An arginine on a loop of glutaredoxin, a small redox protein from Actinomycetes, is the most distinctive residue of this site: both chains of the starting antibody Fv meet it. The structures and outcomes here are all a model's predictions, and none is a laboratory measurement.

Target sequence: MGEIVLYGADWCGDCRRAKAWLREHEVPFTEVDVEHDDAARDRAVEIAGGRRNIPVIVLPDGQVLVEPTNVQLAAAVNG

Starting design: VH: EVQLQQSGPELVKPGASVKISCKASGYTFTKYTMNWVKQSPEKSLEWIGEMIPSTGFTTYNQNFKAKATLTVDQSSSTAYMQLKSLTSEDSAVYYCARTPLSISPKGNLAMDVWGTGTTVTVSS VL: DIQMTQSPASLSASVGATVTITCRTSENIRDYLAWYQQRQGKSPQLLVYAADNLADGVPSRFSGSGSGTQYSLKINSLQSEDVARYYCQHSYNTPYTFGGGTQLEIK

Modelled complex:
Amino acid sequence: MGEIVLYGADWCGDCRRAKAWLREHEVPFTEVDVEHDDAARDRAVEIAGGRRNIPVIVLPDGQVLVEPTNVQLAAAVNG
Amino acid sequence: EVQLQQSGPELVKPGASVKISCKASGYTFTKYTMNWVKQSPEKSLEWIGEMIPSTGFTTYNQNFKAKATLTVDQSSSTAYMQLKSLTSEDSAVYYCARTPLSISPKGNLAMDVWGTGTTVTVSS
Amino acid sequence: DIQMTQSPASLSASVGATVTITCRTSENIRDYLAWYQQRQGKSPQLLVYAADNLADGVPSRFSGSGSGTQYSLKINSLQSEDVARYYCQHSYNTPYTFGGGTQLEIK
Repeated sequence: MGEIVLYGADWCGDCRRAKAWLREHEVPFTEVDVEHDDAARDRAVEIAGGRRNIPVIVLPDGQVLVEPTNVQLAAAVNG
Repeated sequence: EVQLQQSGPELVKPGASVKISCKASGYTFTKYTMNWVKQSPEKSLEWIGEMIPSTGFTTYNQNFKAKATLTVDQSSSTAYMQLKSLTSEDSAVYYCARTPLSISPKGNLAMDVWGTGTTVTVSS
Repeated sequence: DIQMTQSPASLSASVGATVTITCRTSENIRDYLAWYQQRQGKSPQLLVYAADNLADGVPSRFSGSGSGTQYSLKINSLQSEDVARYYCQHSYNTPYTFGGGTQLEIK
């Protein structure tokens, strides 16, 4: 599946902001909860190169964004 | 009681290798990463790297990537750091330190428990 | 790598005084900052995490503050047991880096 994957948590403001941007621009994504799933959490940390910042967003081409701004997210999605 | 007990002091010759252990107790080993930190008079504190115990995934400070190898034995809740090709610059106290893996609103990404320290002295 | 500039390098103050140690970072670390205390001959101990959260068991005379690129550790009502070296550290991205430390003495 060529969808964006977003690793995040419900309480995370940056996660909500990124998801809102993706929905507004009709960009499909799959959300993965890292708060209640230890395996998913460890996977997100590994994908992020050791960082525990959220959201961790993986684009279909394998590009990884960690705690991106909407400007950074737009650049990655549109570029 | 949460404890990180490190192996004892090492006196080694230049060019040798040493393997330092850090045995964890009193907590769920896989809920925390394990960090290693070098303390020397010249450079104070330097982060060497960090490992996720459940997967073995390791992130290294590039300055230590050729020097240090981090491993873990989950069954004994013990982390290891091997230092190779030792020189006088490697003489220091080395600490292991854990950091929570859980992601929470308070974001405690600090090294909340430190090991007892292992002094490595590289002879001339 | 994020540079951590800690000041002062040393300071001396009387019991009962209030002291402040600062840590300036080369880029915004979004409050991913910790403070550690290291007494002579001992391992470091966590004082503050996430810029302003006091670790369990740490006396309330310690407090952290700051945001962005500038952070402070404040010690009110200084006590003789506070003689130690203090370090800031960021965990925003890798590598994690530490400040150069501040040696606190009682005069």

Binder residues are marked HC (heavy chain) or LC (light chain), and unmarked residues are the target's. Numbering is sequential along each chain. The arginine, Arg52, starts out with a salt bridge to HC Glu50 and a hydrogen bond to LC Tyr96. Each design is made from, and compared with, the best so far: the incumbent.

## Design 1: HC 33

What comes of serine in place of HC Thr33, a CDR-H1 residue that only grazes Arg52?

Result: The design ranks higher and becomes the incumbent. Serine also just grazes Arg52. Elsewhere, HC Thr59 settles against Gly50 and HC Ile103 leaves Ile54. Dropping a methyl group may ease crowding, but the contacts offer no clear explanation.

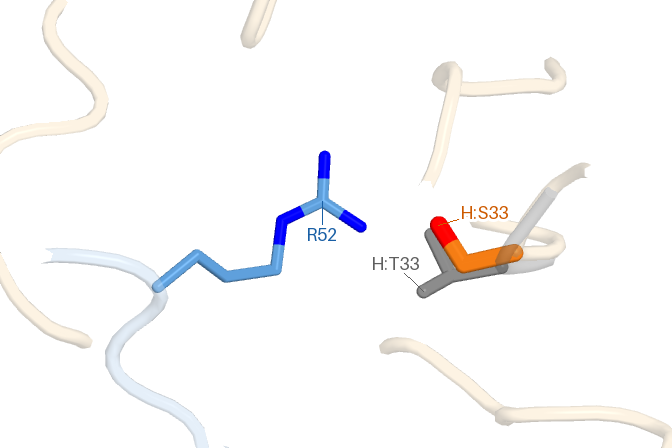
Serine in place of HC Thr33 near Arg52, with the old side chain gray, the new one orange and the target blue. Dashes in these pictures mark polar contacts in a single prediction; some don't hold up in repeat predictions, and the text doesn't count them.

## Design 2: HC 99

HC Thr99 in CDR-H3 also brushes Arg52. How does leucine fare in its place?

Result: It ranks far lower. Leucine makes no more contact than threonine, and although the heavy chain gains contacts elsewhere, hydrogen bonds from LC Tyr32 to Glu67 and LC Tyr92 to Asn53 disappear. The extra bulk may shift how the Fv sits.

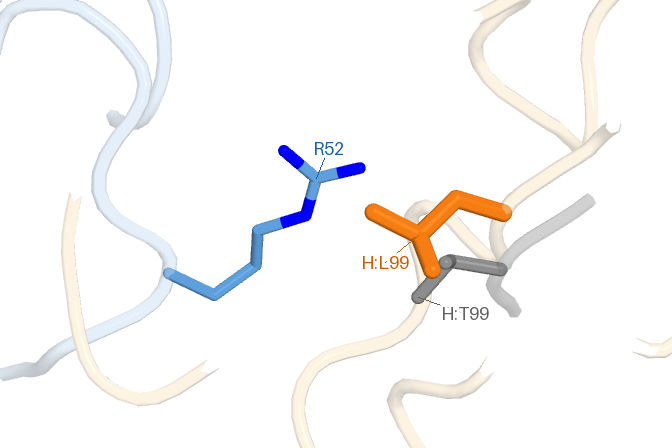
Leucine in place of HC Thr99, beside Arg52.

## Design 3: HC 59 and 103

What about asparagine in place of HC Thr59, which rests on Gly50 from CDR-H2, and tyrosine in place of HC Ile103, which lies against Trp11 and Arg41 from CDR-H3?

Result: Binding is much less likely, by the model. Asparagine hydrogen-bonds to the Gly49 backbone, and tyrosine adds Val34, Val45, Arg52 and Ile54 to the old contacts. Burying its hydroxyl among nonpolar groups could be costly, though either replacement may be responsible.

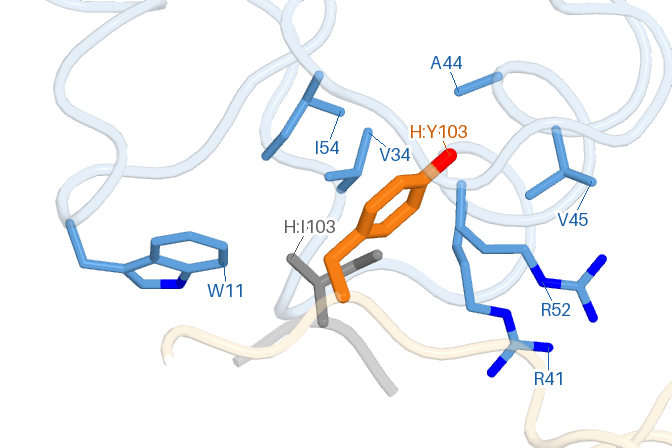
Tyrosine in place of HC Ile103, among Trp11, Val34, Arg41, Val45, Arg52 and Ile54.

## Design 4: HC 103 and LC 32

HC Ile103 touches Trp11 and Arg41, while LC Tyr32 in CDR-L1 hydrogen-bonds to Glu67. What happens with valine and glutamine, respectively, in their places?

Result: The pair ranks far below the incumbent. Valine keeps Trp11 and trades Arg41 for Val34, Arg52 and Ile54. Glutamine bonds to Asn53 instead of Glu67, and LC Arg30 loses its salt bridge to Asp14. A looser hold on these acids is a plausible cause.

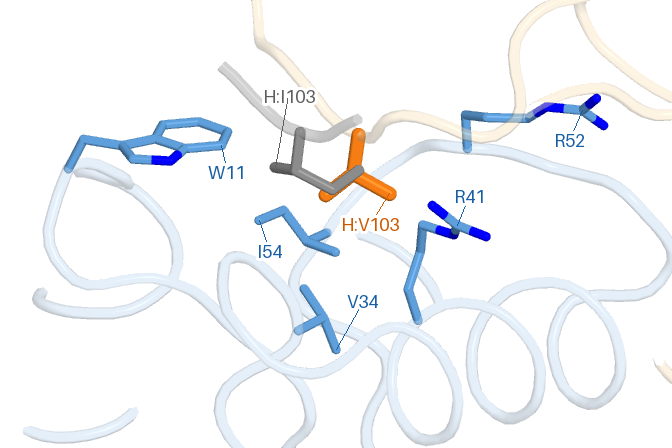
Valine in place of HC Ile103, with Trp11, Val34, Arg41, Arg52 and Ile54.

## Design 5: HC 57 and LC 92

HC Phe57 in CDR-H2 covers Glu46 and Gly49, and LC Tyr92 in CDR-L3 has a backbone hydrogen bond with Asn53. What follows from asparagine in place of the first and serine in place of the second?

Result: This design is far less likely to bind, by the model, which cannot place it reliably. Removing both rings may cost packing or loop support, but there are no dependable contacts to check.

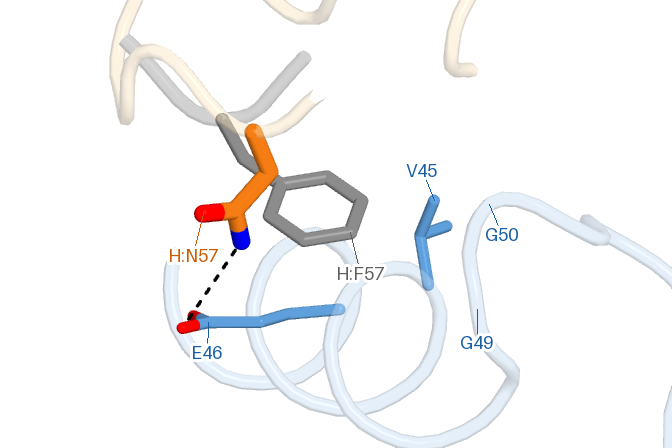
Asparagine in place of HC Phe57, with Val45, Glu46, Gly49 and Gly50.

## Design 6: Around Arg52 and Asn53

HC Ser33 and HC Thr99 skim Arg52, HC Leu109 leans on it, and LC Tyr92 has its backbone bond with Asn53. What if tryptophan, aspartate, glutamate and aspartate take their respective places?

Result: The ranking falls steeply, and no trustworthy arrangement emerges. Acids can pair with arginine, but Arg52 already has HC Glu50, so added charges may repel one another. Tryptophan may also be too large.

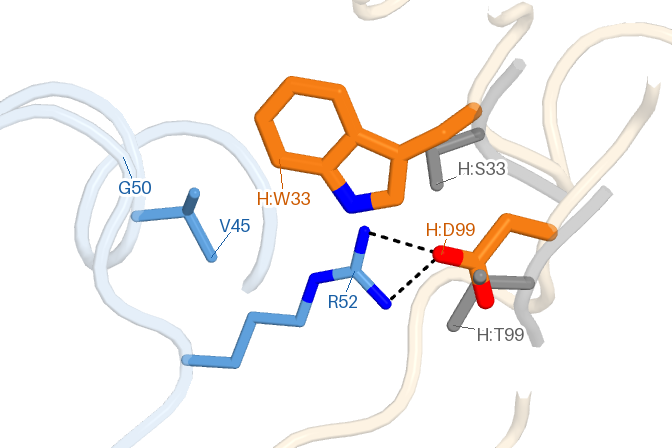
Tryptophan in place of HC Ser33 and aspartate in place of HC Thr99, with Val45, Gly50 and Arg52.

## Design 7: HC 100 and 104

How does CDR-H3 respond to arginine in place of HC Pro100, which has a backbone hydrogen bond with Arg52, and valine in place of HC Ser104, which brushes Trp11?

Result: The design ranks far lower, although both positions keep their contacts. HC Ile103 regains Ile54 and HC Thr59 leaves Gly50, which hardly explains the drop. Proline's rigidity may help shape the loop.

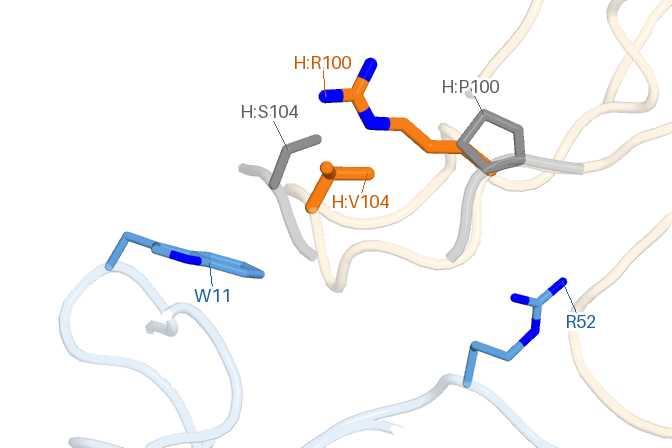
Arginine in place of HC Pro100 and valine in place of HC Ser104, with Trp11 and Arg52.

## Design 8: CDR-H3 and LC 32

What is the effect of lysine in place of HC Pro100 (backbone-bonded to Arg52), valine in place of HC Ile103 (against Trp11 and Arg41), arginine in place of HC Ser104 (grazing Trp11) and histidine in place of LC Tyr32 (bonded to Glu67)?

Result: By the model, binding becomes much less likely. Lysine keeps the backbone bond, valine repeats its Design 4 contacts, and histidine bonds to Asn53 instead of Glu67. Arginine forms salt bridges with Asp14 and Glu67 and a backbone bond with Arg52. These gains apparently cannot offset the other changes.

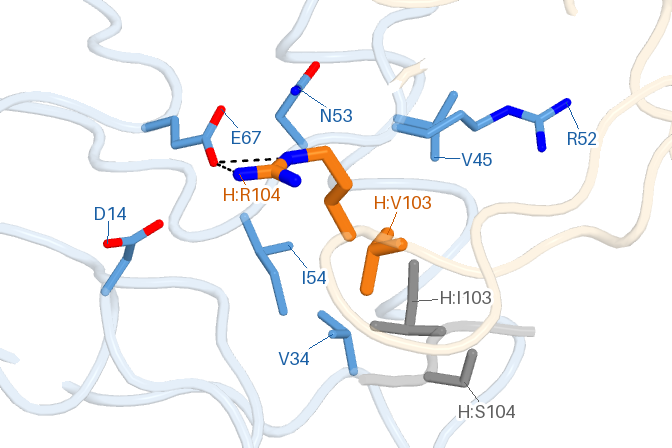
Valine in place of HC Ile103 and arginine in place of HC Ser104, with Asp14, Val34, Arg52 and Glu67, the old binder overlaid on the new pose.

## Design 9: HC 101 and 103

What do serine in place of HC Leu101, which touches Arg41, and phenylalanine in place of HC Ile103, which touches Trp11 and Arg41, do together?

Result: The design ranks higher, and both replacements carry forward. Serine still meets Arg41, while phenylalanine spans Trp11, Val34, Arg41, Arg52, Asn53 and Ile54. Arg52 gains a hydrogen bond with HC Ser33 and loses HC Pro100 and HC Leu109. The ring plausibly fills this hollow without tyrosine's hydroxyl to bury, though serine may share the credit.

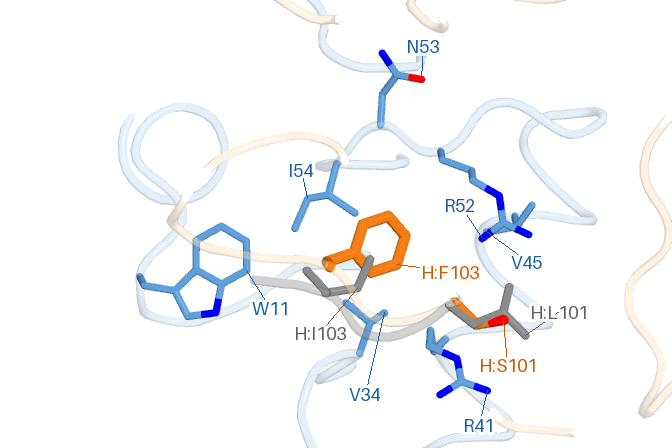
Phenylalanine in place of HC Ile103 and serine in place of HC Leu101, with Trp11, Val34, Arg41, Arg52 and Ile54.

## Design 10: LC 32 and 93

LC Tyr32 now touches and hydrogen-bonds to Asn53 and Glu67, and LC Asn93 lies against Arg51. How do histidine and glutamate fare in their respective places?

Result: They rank far lower. Glutamate touches Arg51 without forming a salt bridge, histidine keeps only the Asn53 bond, and LC Tyr92 loses its bond to Asn53. Histidine may be too short to reach Glu67.

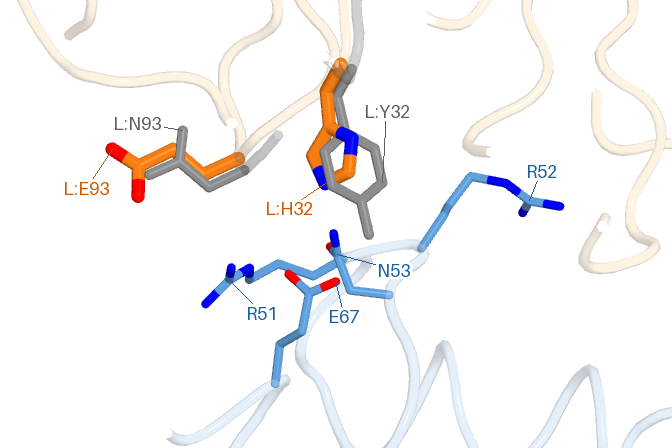
Histidine in place of LC Tyr32 and glutamate in place of LC Asn93, with Arg51, Arg52, Asn53 and Glu67.

## Design 11: HC 109

HC Leu109 in CDR-H3 now has no lasting target contact. What does tyrosine do in its place?

Result: The design is less likely to bind, by the model. Tyrosine reaches Arg52 and HC Pro100 regains its bond there, but LC Tyr32 no longer rests against Asn53. The ring may crowd an already well-surrounded arginine.

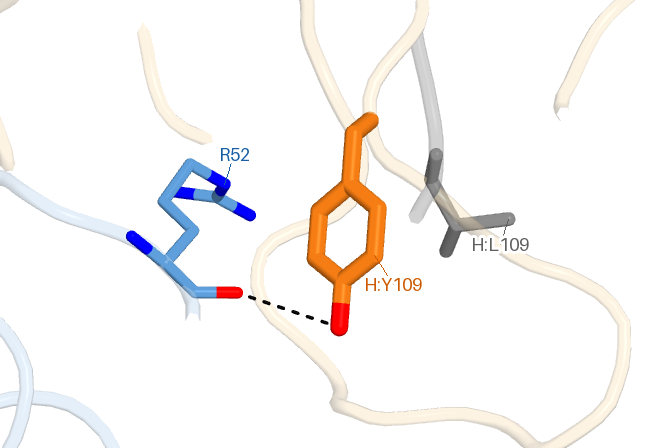
Tyrosine in place of HC Leu109, beside Arg52.

## Design 12: Across the HC loops

What happens with glutamate in place of HC Ser33 (hydrogen-bonded to Arg52), aspartate in place of HC Glu50 (salt-bridged to Arg52), aspartate in place of HC Ser102 (brushing Arg41) and valine in place of HC Ser104 (brushing Trp11)?

Result: The combination ranks far lower, and its position on the target is uncertain. The shorter HC Asp50 might fall short of Arg52, and another acid nearby could add repulsion.

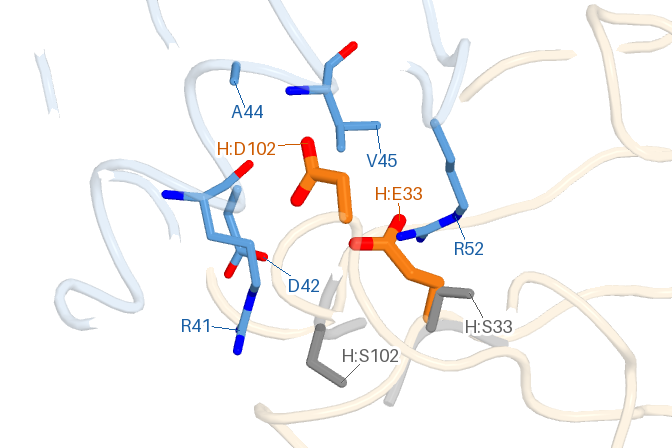
Glutamate in place of HC Ser33 and aspartate in place of HC Ser102, overlaid on the earlier pose near Arg41, Asp42 and Arg52.

## Design 13: HC 31 and 52

What about tyrosine in place of HC Lys31, which pairs with Asp38 but sits near the positive Arg41, and asparagine in place of HC Ile52, which rests on Asp42 and Val45?

Result: Predicted binding is far less likely. Tyrosine finds no stable partner. Asparagine hydrogen-bonds to Asp42, but HC Ser54 stops doing so. Giving up a salt bridge and nonpolar packing on this helix probably outweighs any relief from repulsion.

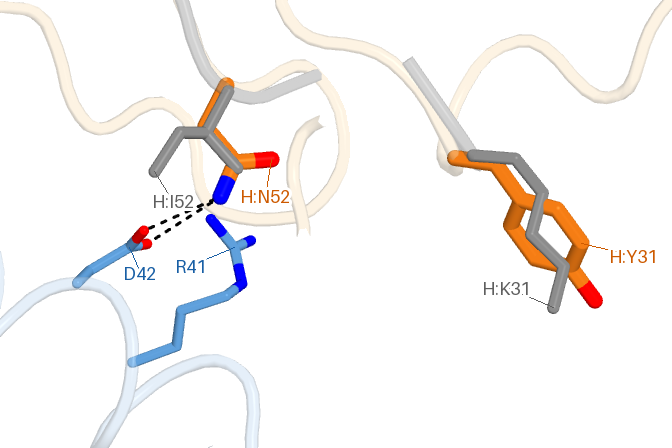
Asparagine in place of HC Ile52 and tyrosine in place of HC Lys31, with Arg41 and Asp42, the old binder overlaid on the new pose.

## Design 14: HC 53 and 102, LC 32 and 94

What comes of threonine in place of HC Pro53 (no lasting contact), glutamate in place of HC Ser102 (grazing Arg41), arginine in place of LC Tyr32 (bonded to Asn53 and Glu67) and valine in place of LC Thr94 (skimming Gly49, Gly50 and Arg51)?

Result: This design ranks higher and takes over as incumbent. Arginine forms a salt bridge with Glu67 and valine settles on Gly50, while the heavy-chain replacements add no contact themselves. Glu46 gains packing from HC Ile52 and a hydrogen bond from HC Thr55, though LC Tyr92 loses Asn53. Charge pairing at Glu67 may help, but no replacement is tested alone.

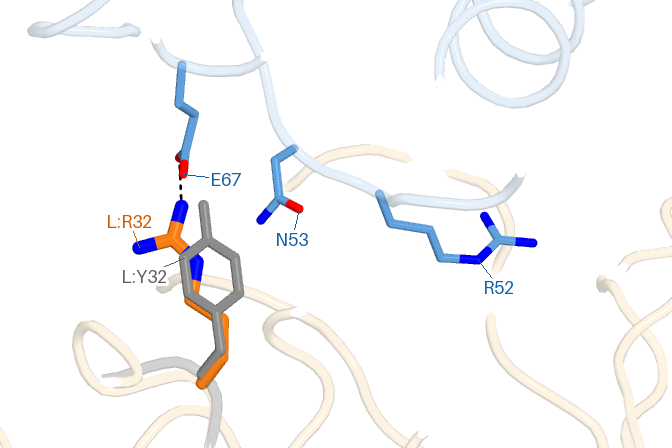
Arginine in place of LC Tyr32, with Arg52, Asn53 and Glu67.

## Design 15: HC 33, 101 and 103, LC 32

What follows from valine in place of HC Ser33 (bonded to Arg52), aspartate in place of HC Ser101 (against Arg41), methionine in place of HC Phe103 (in the hollow by Trp11) and phenylalanine in place of LC Arg32 (paired with Glu67)?

Result: The design ranks far lower, so the incumbent stays. Aspartate bridges to Arg41 and Arg52 but approaches the negative Asp42. Methionine gains Val45 and loses Trp11 and Asn53, valine loses the Arg52 bond, and phenylalanine gives up Glu67. The losses probably outweigh the new salt bridges.

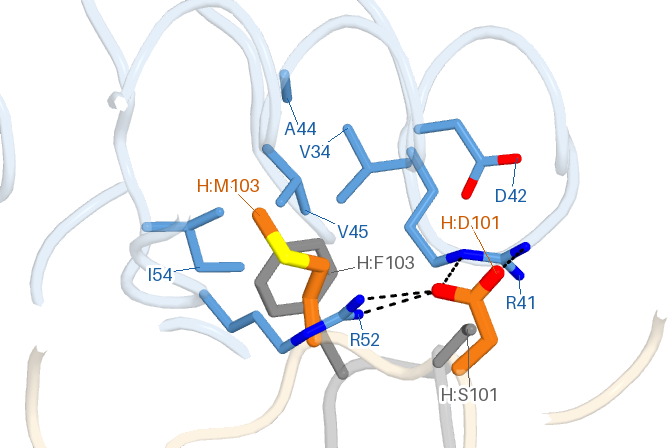
Methionine in place of HC Phe103 and aspartate in place of HC Ser101, with Val34, Arg41, Asp42 and Arg52.

## What the predictions favor

Design 14 is the overall best, ranking far above the start with a confidently predicted interface. It carries the replacements HC Ser33, HC Thr53, HC Ser101, HC Glu102, HC Phe103, LC Arg32 and LC Val94.

Final sequence: VH: EVQLQQSGPELVKPGASVKISCKASGYTFTKYSMNWVKQSPEKSLEWIGEMITSTGFTTYNQNFKAKATLTVDQSSSTAYMQLKSLTSEDSAVYYCARTPSEFSPKGNLAMDVWGTGTTVTVSS VL: DIQMTQSPASLSASVGATVTITCRTSENIRDRLAWYQQRQGKSPQLLVYAADNLADGVPSRFSGSGSGTQYSLKINSLQSEDVARYYCQHSYNVPYTFGGGTQLEIK

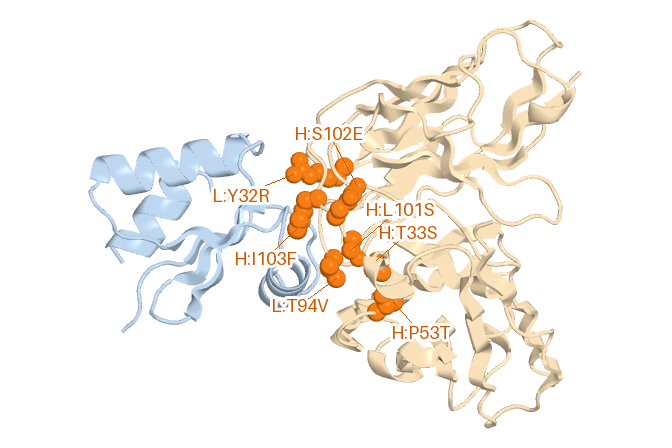
The final complex, with the target pale blue, the binder pale orange and the changed side chains as orange spheres.

At Arg52, the predictions favor a salt bridge from HC Glu50 with a small serine at HC 33. The hollow by Trp11, Val34 and Ile54 suits phenylalanine at HC 103. Asp14 and Glu67 suit the positive LC Arg30, with Glu67 also held from LC 32 by arginine or tyrosine. Along the helix, the favored design keeps HC Lys31 on Asp38, nonpolar HC Ile52 and HC Phe57 for packing, and hydroxyls at HC 54 and HC 55 for Asp42 and Glu46.

The predictions disfavor extra bulk at HC 99 and HC 109. Less certainly, because the replacements come in groups, they also disfavor clustering acids around Arg52, removing HC Pro100, and any LC 32 side chain that misses Glu67.